# Single-residue swaps in a minibinder against a bacterial phage integrase

The target was a bacterial protein of the phage integrase family, possibly a single domain of it.

Target sequence: MIVTYNAAARATLPRAQRKKINYFQPEEIFRILQALESEPLKWQTITHLLIVTGARRGEIMGLKWENVHLDERYLYIEVNLRYSKARGIYEETPKTGETRYIPIPAETVTLLREYRAEQEKLRELNGDRWQNDEGFLFTRDDGQVMHPDSITAWLNKFSKRHDLPHINPHAFRHTVASVLIANHTDVVTVARQLGHSSPATTEMYYAHLIEQSRVQAGECIADVMLRQYKPTDNNQQGK

Starting binder: SEEEEEARQRLQLMLFVAMDESDDNPTDTAILDDWEERFEEFIRERGGPNAASYTIQAQILLDILREETRRNQ

This is the structural model for those sequences.
Amino acid sequence: MIVTYNAAARATLPRAQRKKINYFQPEEIFRILQALESEPLKWQTITHLLIVTGARRGEIMGLKWENVHLDERYLYIEVNLRYSKARGIYEETPKTGETRYIPIPAETVTLLREYRAEQEKLRELNGDRWQNDEGFLFTRDDGQVMHPDSITAWLNKFSKRHDLPHINPHAFRHTVASVLIANHTDVVTVARQLGHSSPATTEMYYAHLIEQSRVQAGECIADVMLRQYKPTDNNQQGK
Amino acid sequence: SEEEEEARQRLQLMLFVAMDESDDNPTDTAILDDWEERFEEFIRERGGPNAASYTIQAQILLDILREETRRNQ
Repeated sequence: MIVTYNAAARATLPRAQRKKINYFQPEEIFRILQALESEPLKWQTITHLLIVTGARRGEIMGLKWENVHLDERYLYIEVNLRYSKARGIYEETPKTGETRYIPIPAETVTLLREYRAEQEKLRELNGDRWQNDEGFLFTRDDGQVMHPDSITAWLNKFSKRHDLPHINPHAFRHTVASVLIANHTDVVTVARQLGHSSPATTEMYYAHLIEQSRVQAGECIADVMLRQYKPTDNNQQGK
Repeated sequence: SEEEEEARQRLQLMLFVAMDESDDNPTDTAILDDWEERFEEFIRERGGPNAASYTIQAQILLDILREETRRNQ
């Protein structure tokens, strides 16, 4: 038996926690997608949608079949599924401008058709016990809505099973933002794509442009008033 | 330069994530204080010739988010 204890090890003072922004590199996304191929279709589908859309966890978990347009190849995001002790699981209506259409690629359409077929078999197995009157895309085995946090717990176990980095659902959202930024999409457009439509986002962008213009004006003034005149030139012949 | 472009991309990501976390935690002022420190550290280390621009962007965002957080109290 080996017992290790170091009661005297006070290595450092606590620092204000420095959180890294969790997002994935392309190699990590590839590994995650490969690992998903061996997982149950429902969880593969939920995770695939988080990856390709960058949507909030509750937006994916709150999707309904009426919001899935497979022939037209898009999703319509209009609710965010939430949980609180007081209300249990509930749908939050998005703030003005947070609803959005998200185009989905052919690979995603194929996966969603496969998942629909699997869910229909589960519905048939349950018969009258099937409890999905709301038409949720992702359900428990009896058709009831899933807790929106269930994907977070599942991803934690999934990542450990496959020796992957820790997966927070927000990391996929940050990854989509990072991809768009790397392709020179302005932050206002990125925010709108990911469901932020508040005036604050627009104000931030334009205030930045205005401040850059004011900084340039200040440098112009300094060039004329402080930097152009040479006091040692009594005749100012060089200027 | 490639280093300046990487810094630009990281700052833009930080701005988005700060906004996203504040939206998810609409009454939490400590998140914004933490983000202020993170912006200051990043800009000191990576801002280079763009440090003033990055500082302005971060300050404007934080001022807006703090006002929104105050109103949600």

All structures and outcomes below were computed, and none was checked by experiment.

## 1. Isoleucine 64 to arginine

Ile64, in the binder's third helix, lay against target Ala200 and Glu203. The swap was predicted to be neutral for binding, and the starting design remained the parent. Arg64 still touched Ala200 but formed no salt bridge with Glu203, so its charge apparently added little.

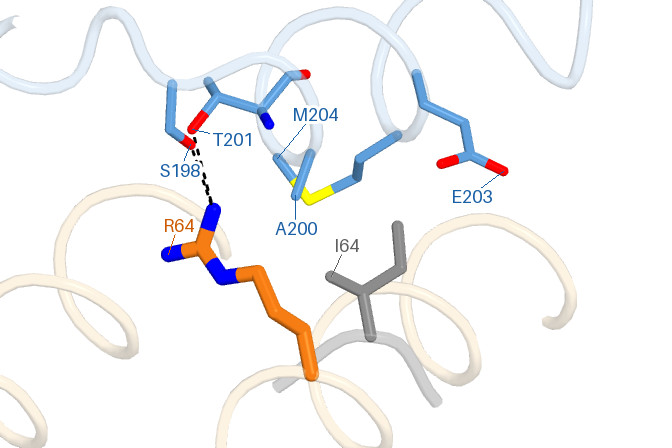
Isoleucine 64 (gray) to arginine (orange), with target Ala200, Glu203 and Met204 in blue. Throughout, dashed lines are the polar contacts of just the one model drawn; some don't hold up in repeat predictions, and the text doesn't count them.

## 2. Aspartate 20 to leucine

In the binder's first helix, Asp20 formed a salt bridge with target Arg173 and a hydrogen bond with His196. Given leucine, the model expected greatly diminished binding, and the swap was dropped. The binder could no longer be placed reliably, probably because a hydrocarbon side chain could satisfy neither polar partner.

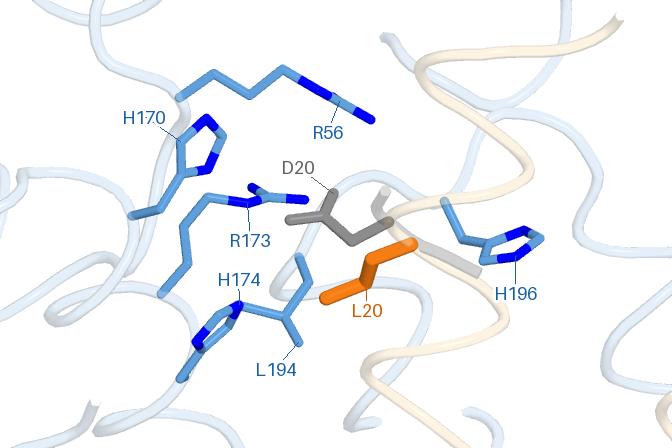
Aspartate 20 to leucine, near target Arg56, Arg173 and His196.

## 3. Arginine 10 to glutamate

Arg10, in the binder's first helix, only grazed target Tyr23. With glutamate, predicted binding strengthened, and this design became the parent. Glu10 made no lasting target contact in this model, although binder Leu15 and Ser53 now reached target Met204 and Glu211, respectively. The charge reversal may have suited the nearby basic loop carrying target Arg18.

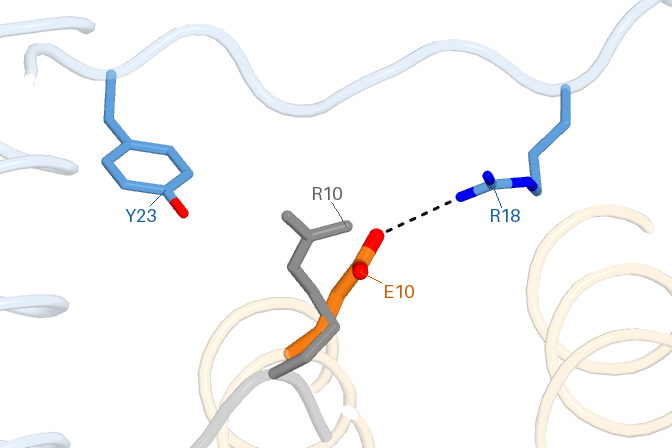
Arginine 10 to glutamate, near target Arg18 and Tyr23.

## 4. Phenylalanine 16 to tyrosine

Phe16, midway along the binder's first helix, nestled among target Arg173, Ala177, Ala191, Leu194 and His196. The tyrosine design was predicted to underperform the parent by a wide margin and was discarded. Tyr16 kept most of these neighbours, reached target Val190 and hydrogen-bonded to His196. That bond probably could not repay the cost of fitting a hydroxyl into a largely nonpolar pocket.

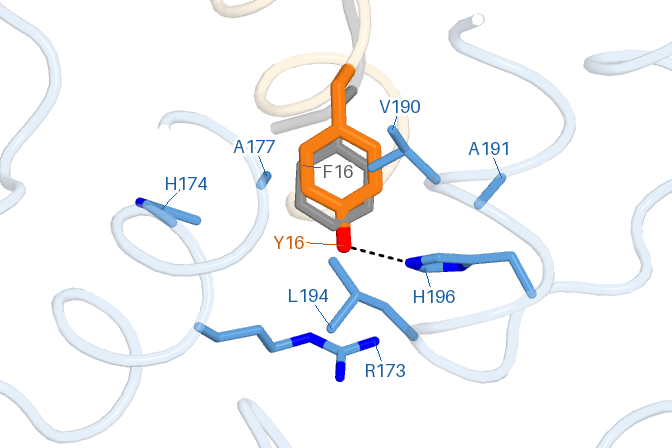
Phenylalanine 16 to tyrosine, among target Ala177, Val190, Ala191, Leu194 and His196.

## 5. Aspartate 20 to alanine

Binder Asp20 still engaged target Arg173 and His196. The computed verdict on alanine was strongly destabilizing for binding, and the parent stood. Again, no reliable binding arrangement emerged. Since a small side chain fared as poorly as leucine, the missing carboxylate was a likelier cause than crowding.

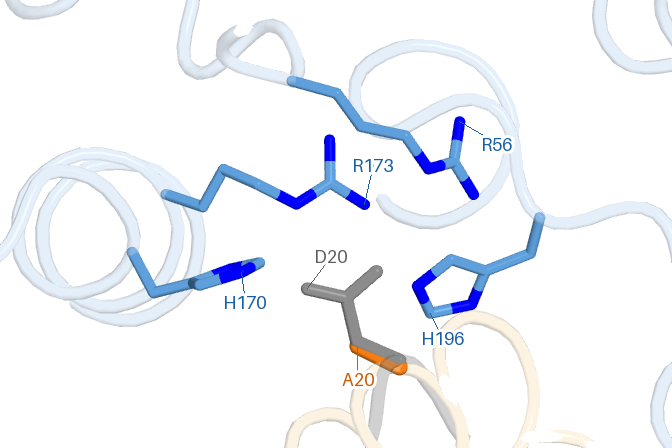
Aspartate 20 to alanine, near target Arg173 and His196.

## 6. Valine 17 to alanine

Val17, in the binder's first helix, rested on target Ile21 and His174. Given alanine, binding was expected to diminish, so valine stayed. Ala17 touched Ile21 but no longer reached His174, suggesting that valine's branches filled space a lone methyl group could not.

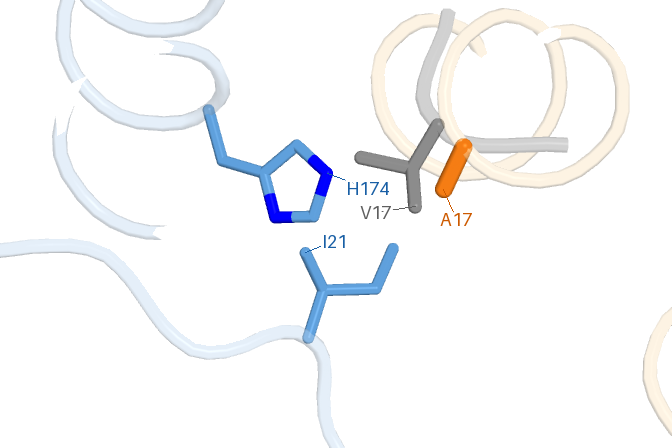
Valine 17 to alanine, beside target Ile21 and His174.

## 7. Aspartate 20 to glutamate

This swap lengthened the binder side chain that paired with target Arg173 and His196, while preserving its charge. Modelled binding weakened, and the parent was retained. Glu20 kept the Arg173 salt bridge but hydrogen-bonded to target His174 instead of His196, and binder Asp23 lost its bridges to target Arg56 and Lys95. The extra methylene seemed to disturb the surrounding polar network.

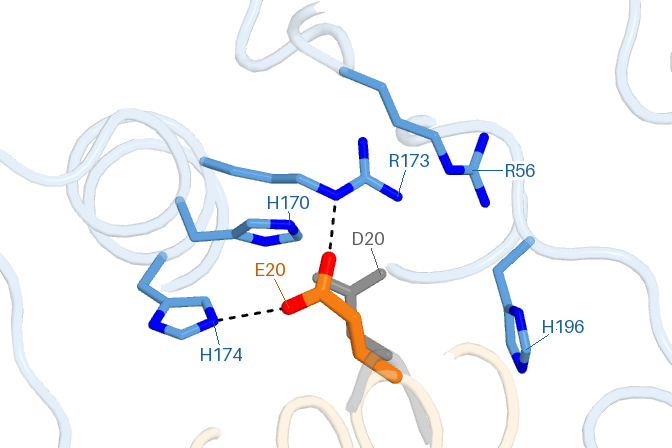
Aspartate 20 to glutamate, near target Arg56, Arg173, His174 and His196.

## 8. Glutamine 9 to isoleucine

Gln9, in the binder's first helix, lay over the target's helical residues Ile181 and Ala182. The isoleucine design outperformed the parent in the prediction and replaced it. Ile9 touched the same residues, while binder Phe16 gained contact with target Val190, and binder Met19 with target Val187. A branched hydrocarbon probably matched this nonpolar patch better than an amide had.

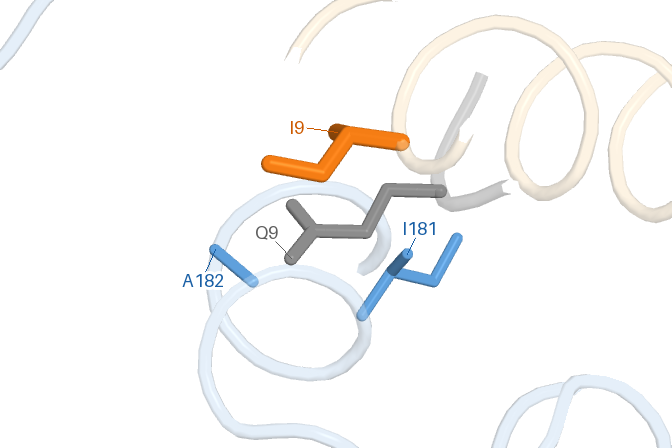
Glutamine 9 to isoleucine, against target Ile181 and Ala182.

## 9. Methionine 19 to glutamate

Met19, in the binder's first helix, touched target Val187 and made a backbone hydrogen bond with His196. The swap was predicted to destabilize binding and was not kept. Glu19 lay against His196 and hydrogen-bonded to target Thr201 but left Val187, while binder Phe16 lost target Val190 and Ala191. A charge here appeared to loosen the neighbouring hydrophobic packing.

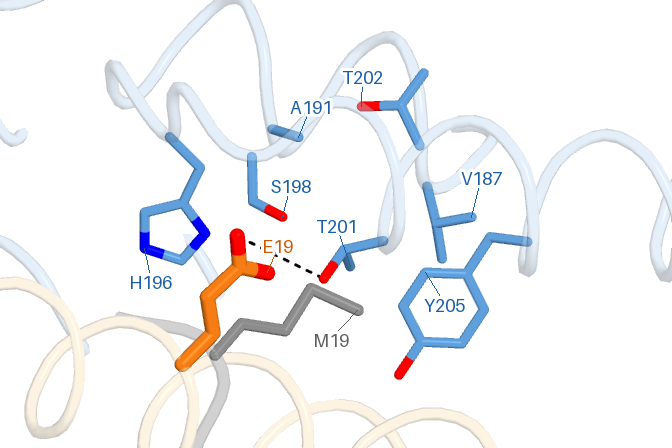
Methionine 19 to glutamate, near target Val187, His196 and Thr201.

## 10. Glutamine 12 to leucine

Gln12, a helical turn from binder Ile9, also leaned on target Ile181. Given leucine, the model anticipated poorer binding, and glutamine was retained. Leu12 still met Ile181, but binder Met19 lost target Val187. The contacts offered no clear explanation, though added hydrophobicity near Ile181 was evidently not enough in itself.

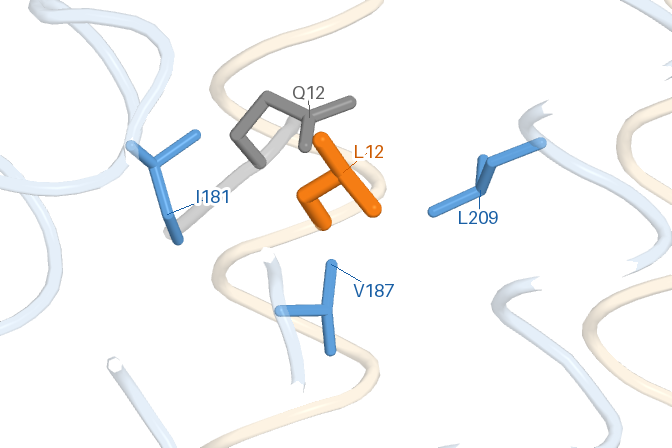
Glutamine 12 to leucine, near target Ile181 and Val187.

## 11. Glutamate 5 to valine

Glu5, near the start of the binder's first helix, brushed target Ala182 and His184. With valine, predicted binding weakened sharply, and the swap was rejected. Val5 had no persistent target contact, and binder Arg8 lost its hydrogen bond to the backbone of target Ile181. These small changes hardly explained so large an effect; valine's lower helix propensity may have contributed.

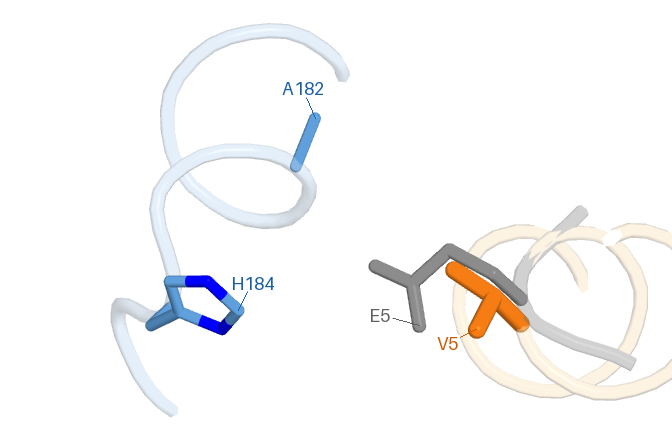
Glutamate 5 to valine, near target Ala182 and His184.

## 12. Aspartate 23 to threonine

Asp23, late in the binder's first helix, formed a salt bridge with target Arg56, touched His196 and hydrogen-bonded to Ser197, although it lay near the like-charged Glu98. The threonine design was predicted to underperform the parent and was set aside. Thr23 merely skimmed His196 and Ser197. Losing the polar bonds presumably outweighed any relief from repulsion.

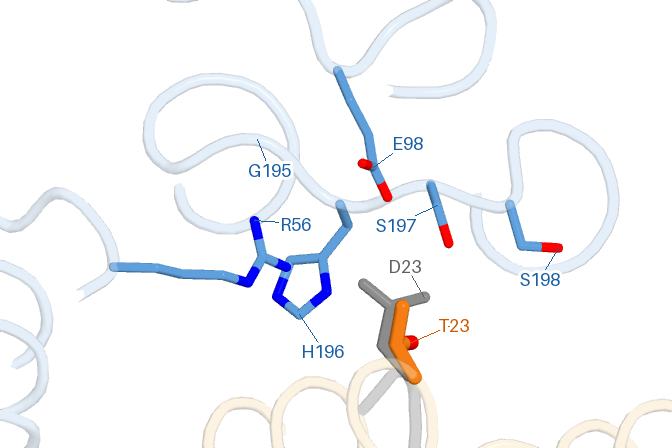
Aspartate 23 to threonine, near target Arg56, Glu98, His196 and Ser197.

## 13. Leucine 61 to glycine

Leu61, in the binder's third helix, had no consistent target contact in the parent. Glycine was computed to be destabilizing for binding, so leucine stayed. Gly61 scarcely reached target Met204, and contacts shifted elsewhere: binder Met19, for example, moved from target Val187 to Met204. Glycine may have weakened the helix or its packing within the binder.

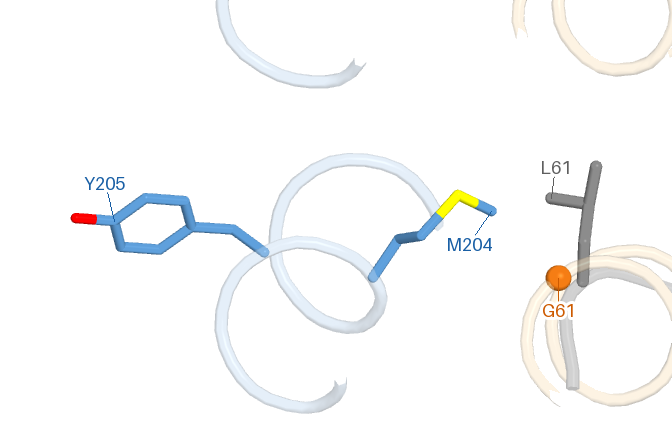
Leucine 61 to glycine, near target Met204 and Tyr205.

## 14. Glutamate 37 to leucine

Glu37, in the binder's second helix, likewise lacked a stable target partner in the parent. Given leucine, binding was expected to be essentially unaltered, and the parent was kept. Leu37 found no partner either, while target Lys19 traded a salt bridge with binder Asp34 for a backbone hydrogen bond with binder Arg38. Position 37 seemed peripheral.

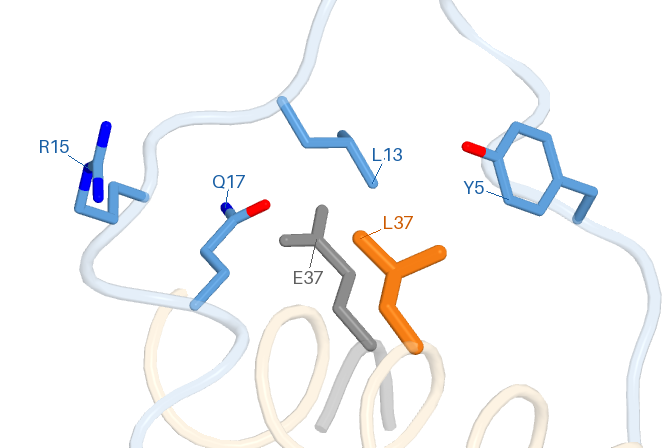
Glutamate 37 to leucine, near target Leu13, Arg15 and Gln17.

## 15. Aspartate 20 to glutamate with isoleucine 9 present

In the current parent, binder Asp20 bridged target Arg56 and Arg173. When glutamate was introduced here, modelled binding weakened greatly, and aspartate was retained. Glu20 held Arg173 and contacted target His174 and His196, but both it and binder Asp24 lost Arg56. Binder Leu13 also left target Ala177 and Ser178. As in design 7, the longer side chain apparently disrupted neighbouring contacts.

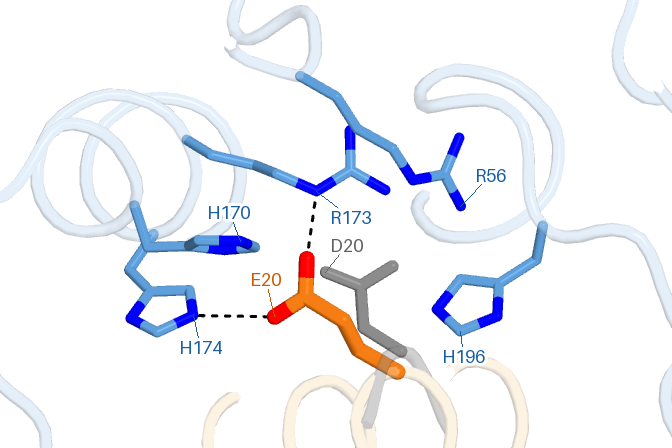
Aspartate 20 to glutamate, near target Arg56, Arg173, His174 and His196.

## 16. Glutamate 10 to arginine

This swap restored the binder's original residue at a position where Glu10 now formed a salt bridge with target Arg18. The design was predicted to underperform the parent, so glutamate stayed. Arg10 lost the bridge and only grazed target Ile21 and Tyr23. Together with design 3, this suggested a preference for negative over positive charge beside the basic loop.

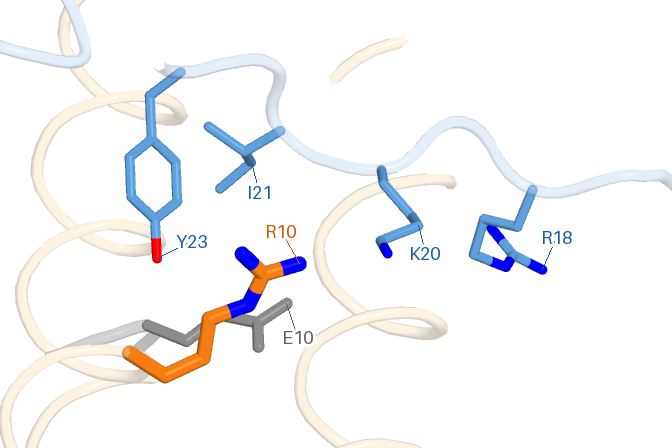
Glutamate 10 to arginine, near target Arg18, Ile21 and Tyr23.

## What the predictions favored

The best design overall was design 8, which carried arginine 10 to glutamate and glutamine 9 to isoleucine. Its interface was modelled with confidence, and its predicted binding was far better than that of the starting binder.

Final binder: SEEEEEARIELQLMLFVAMDESDDNPTDTAILDDWEERFEEFIRERGGPNAASYTIQAQILLDILREETRRNQ

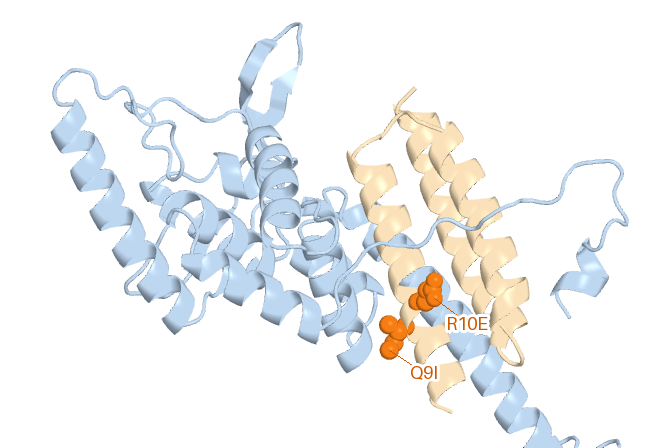
The final complex, with the target in pale blue, the binder in pale orange and the swapped side chains as orange spheres.

The binder's first helix carried most of the interface, and the predictions favored well-fitted nonpolar side chains along it. These were Ile9 on target Ile181 and Ala182, Phe16 in the pocket lined by target Ala177, Val190, Ala191 and Leu194, Val17 against target Ile21 and His174, and Met19 on target Val187. Binder Leu13 also packed extensively, but was never varied.

At either end of this stretch, the models favored acidic residues facing the target's arginines: Glu10 for Arg18, Asp20 for Arg56 and Arg173, and Asp23 for Arg56. Position 20 appeared to need aspartate's short reach as well as its charge.

Binder positions 37 and 64 tolerated the swaps tried. The predictions argued against a hydroxyl on the ring at 16, a smaller residue at 17, an acid at 19, arginine at 10 and removal of the carboxylate at 20 or 23. For less evident reasons, they also disfavored valine at 5, leucine at 12 and glycine at 61.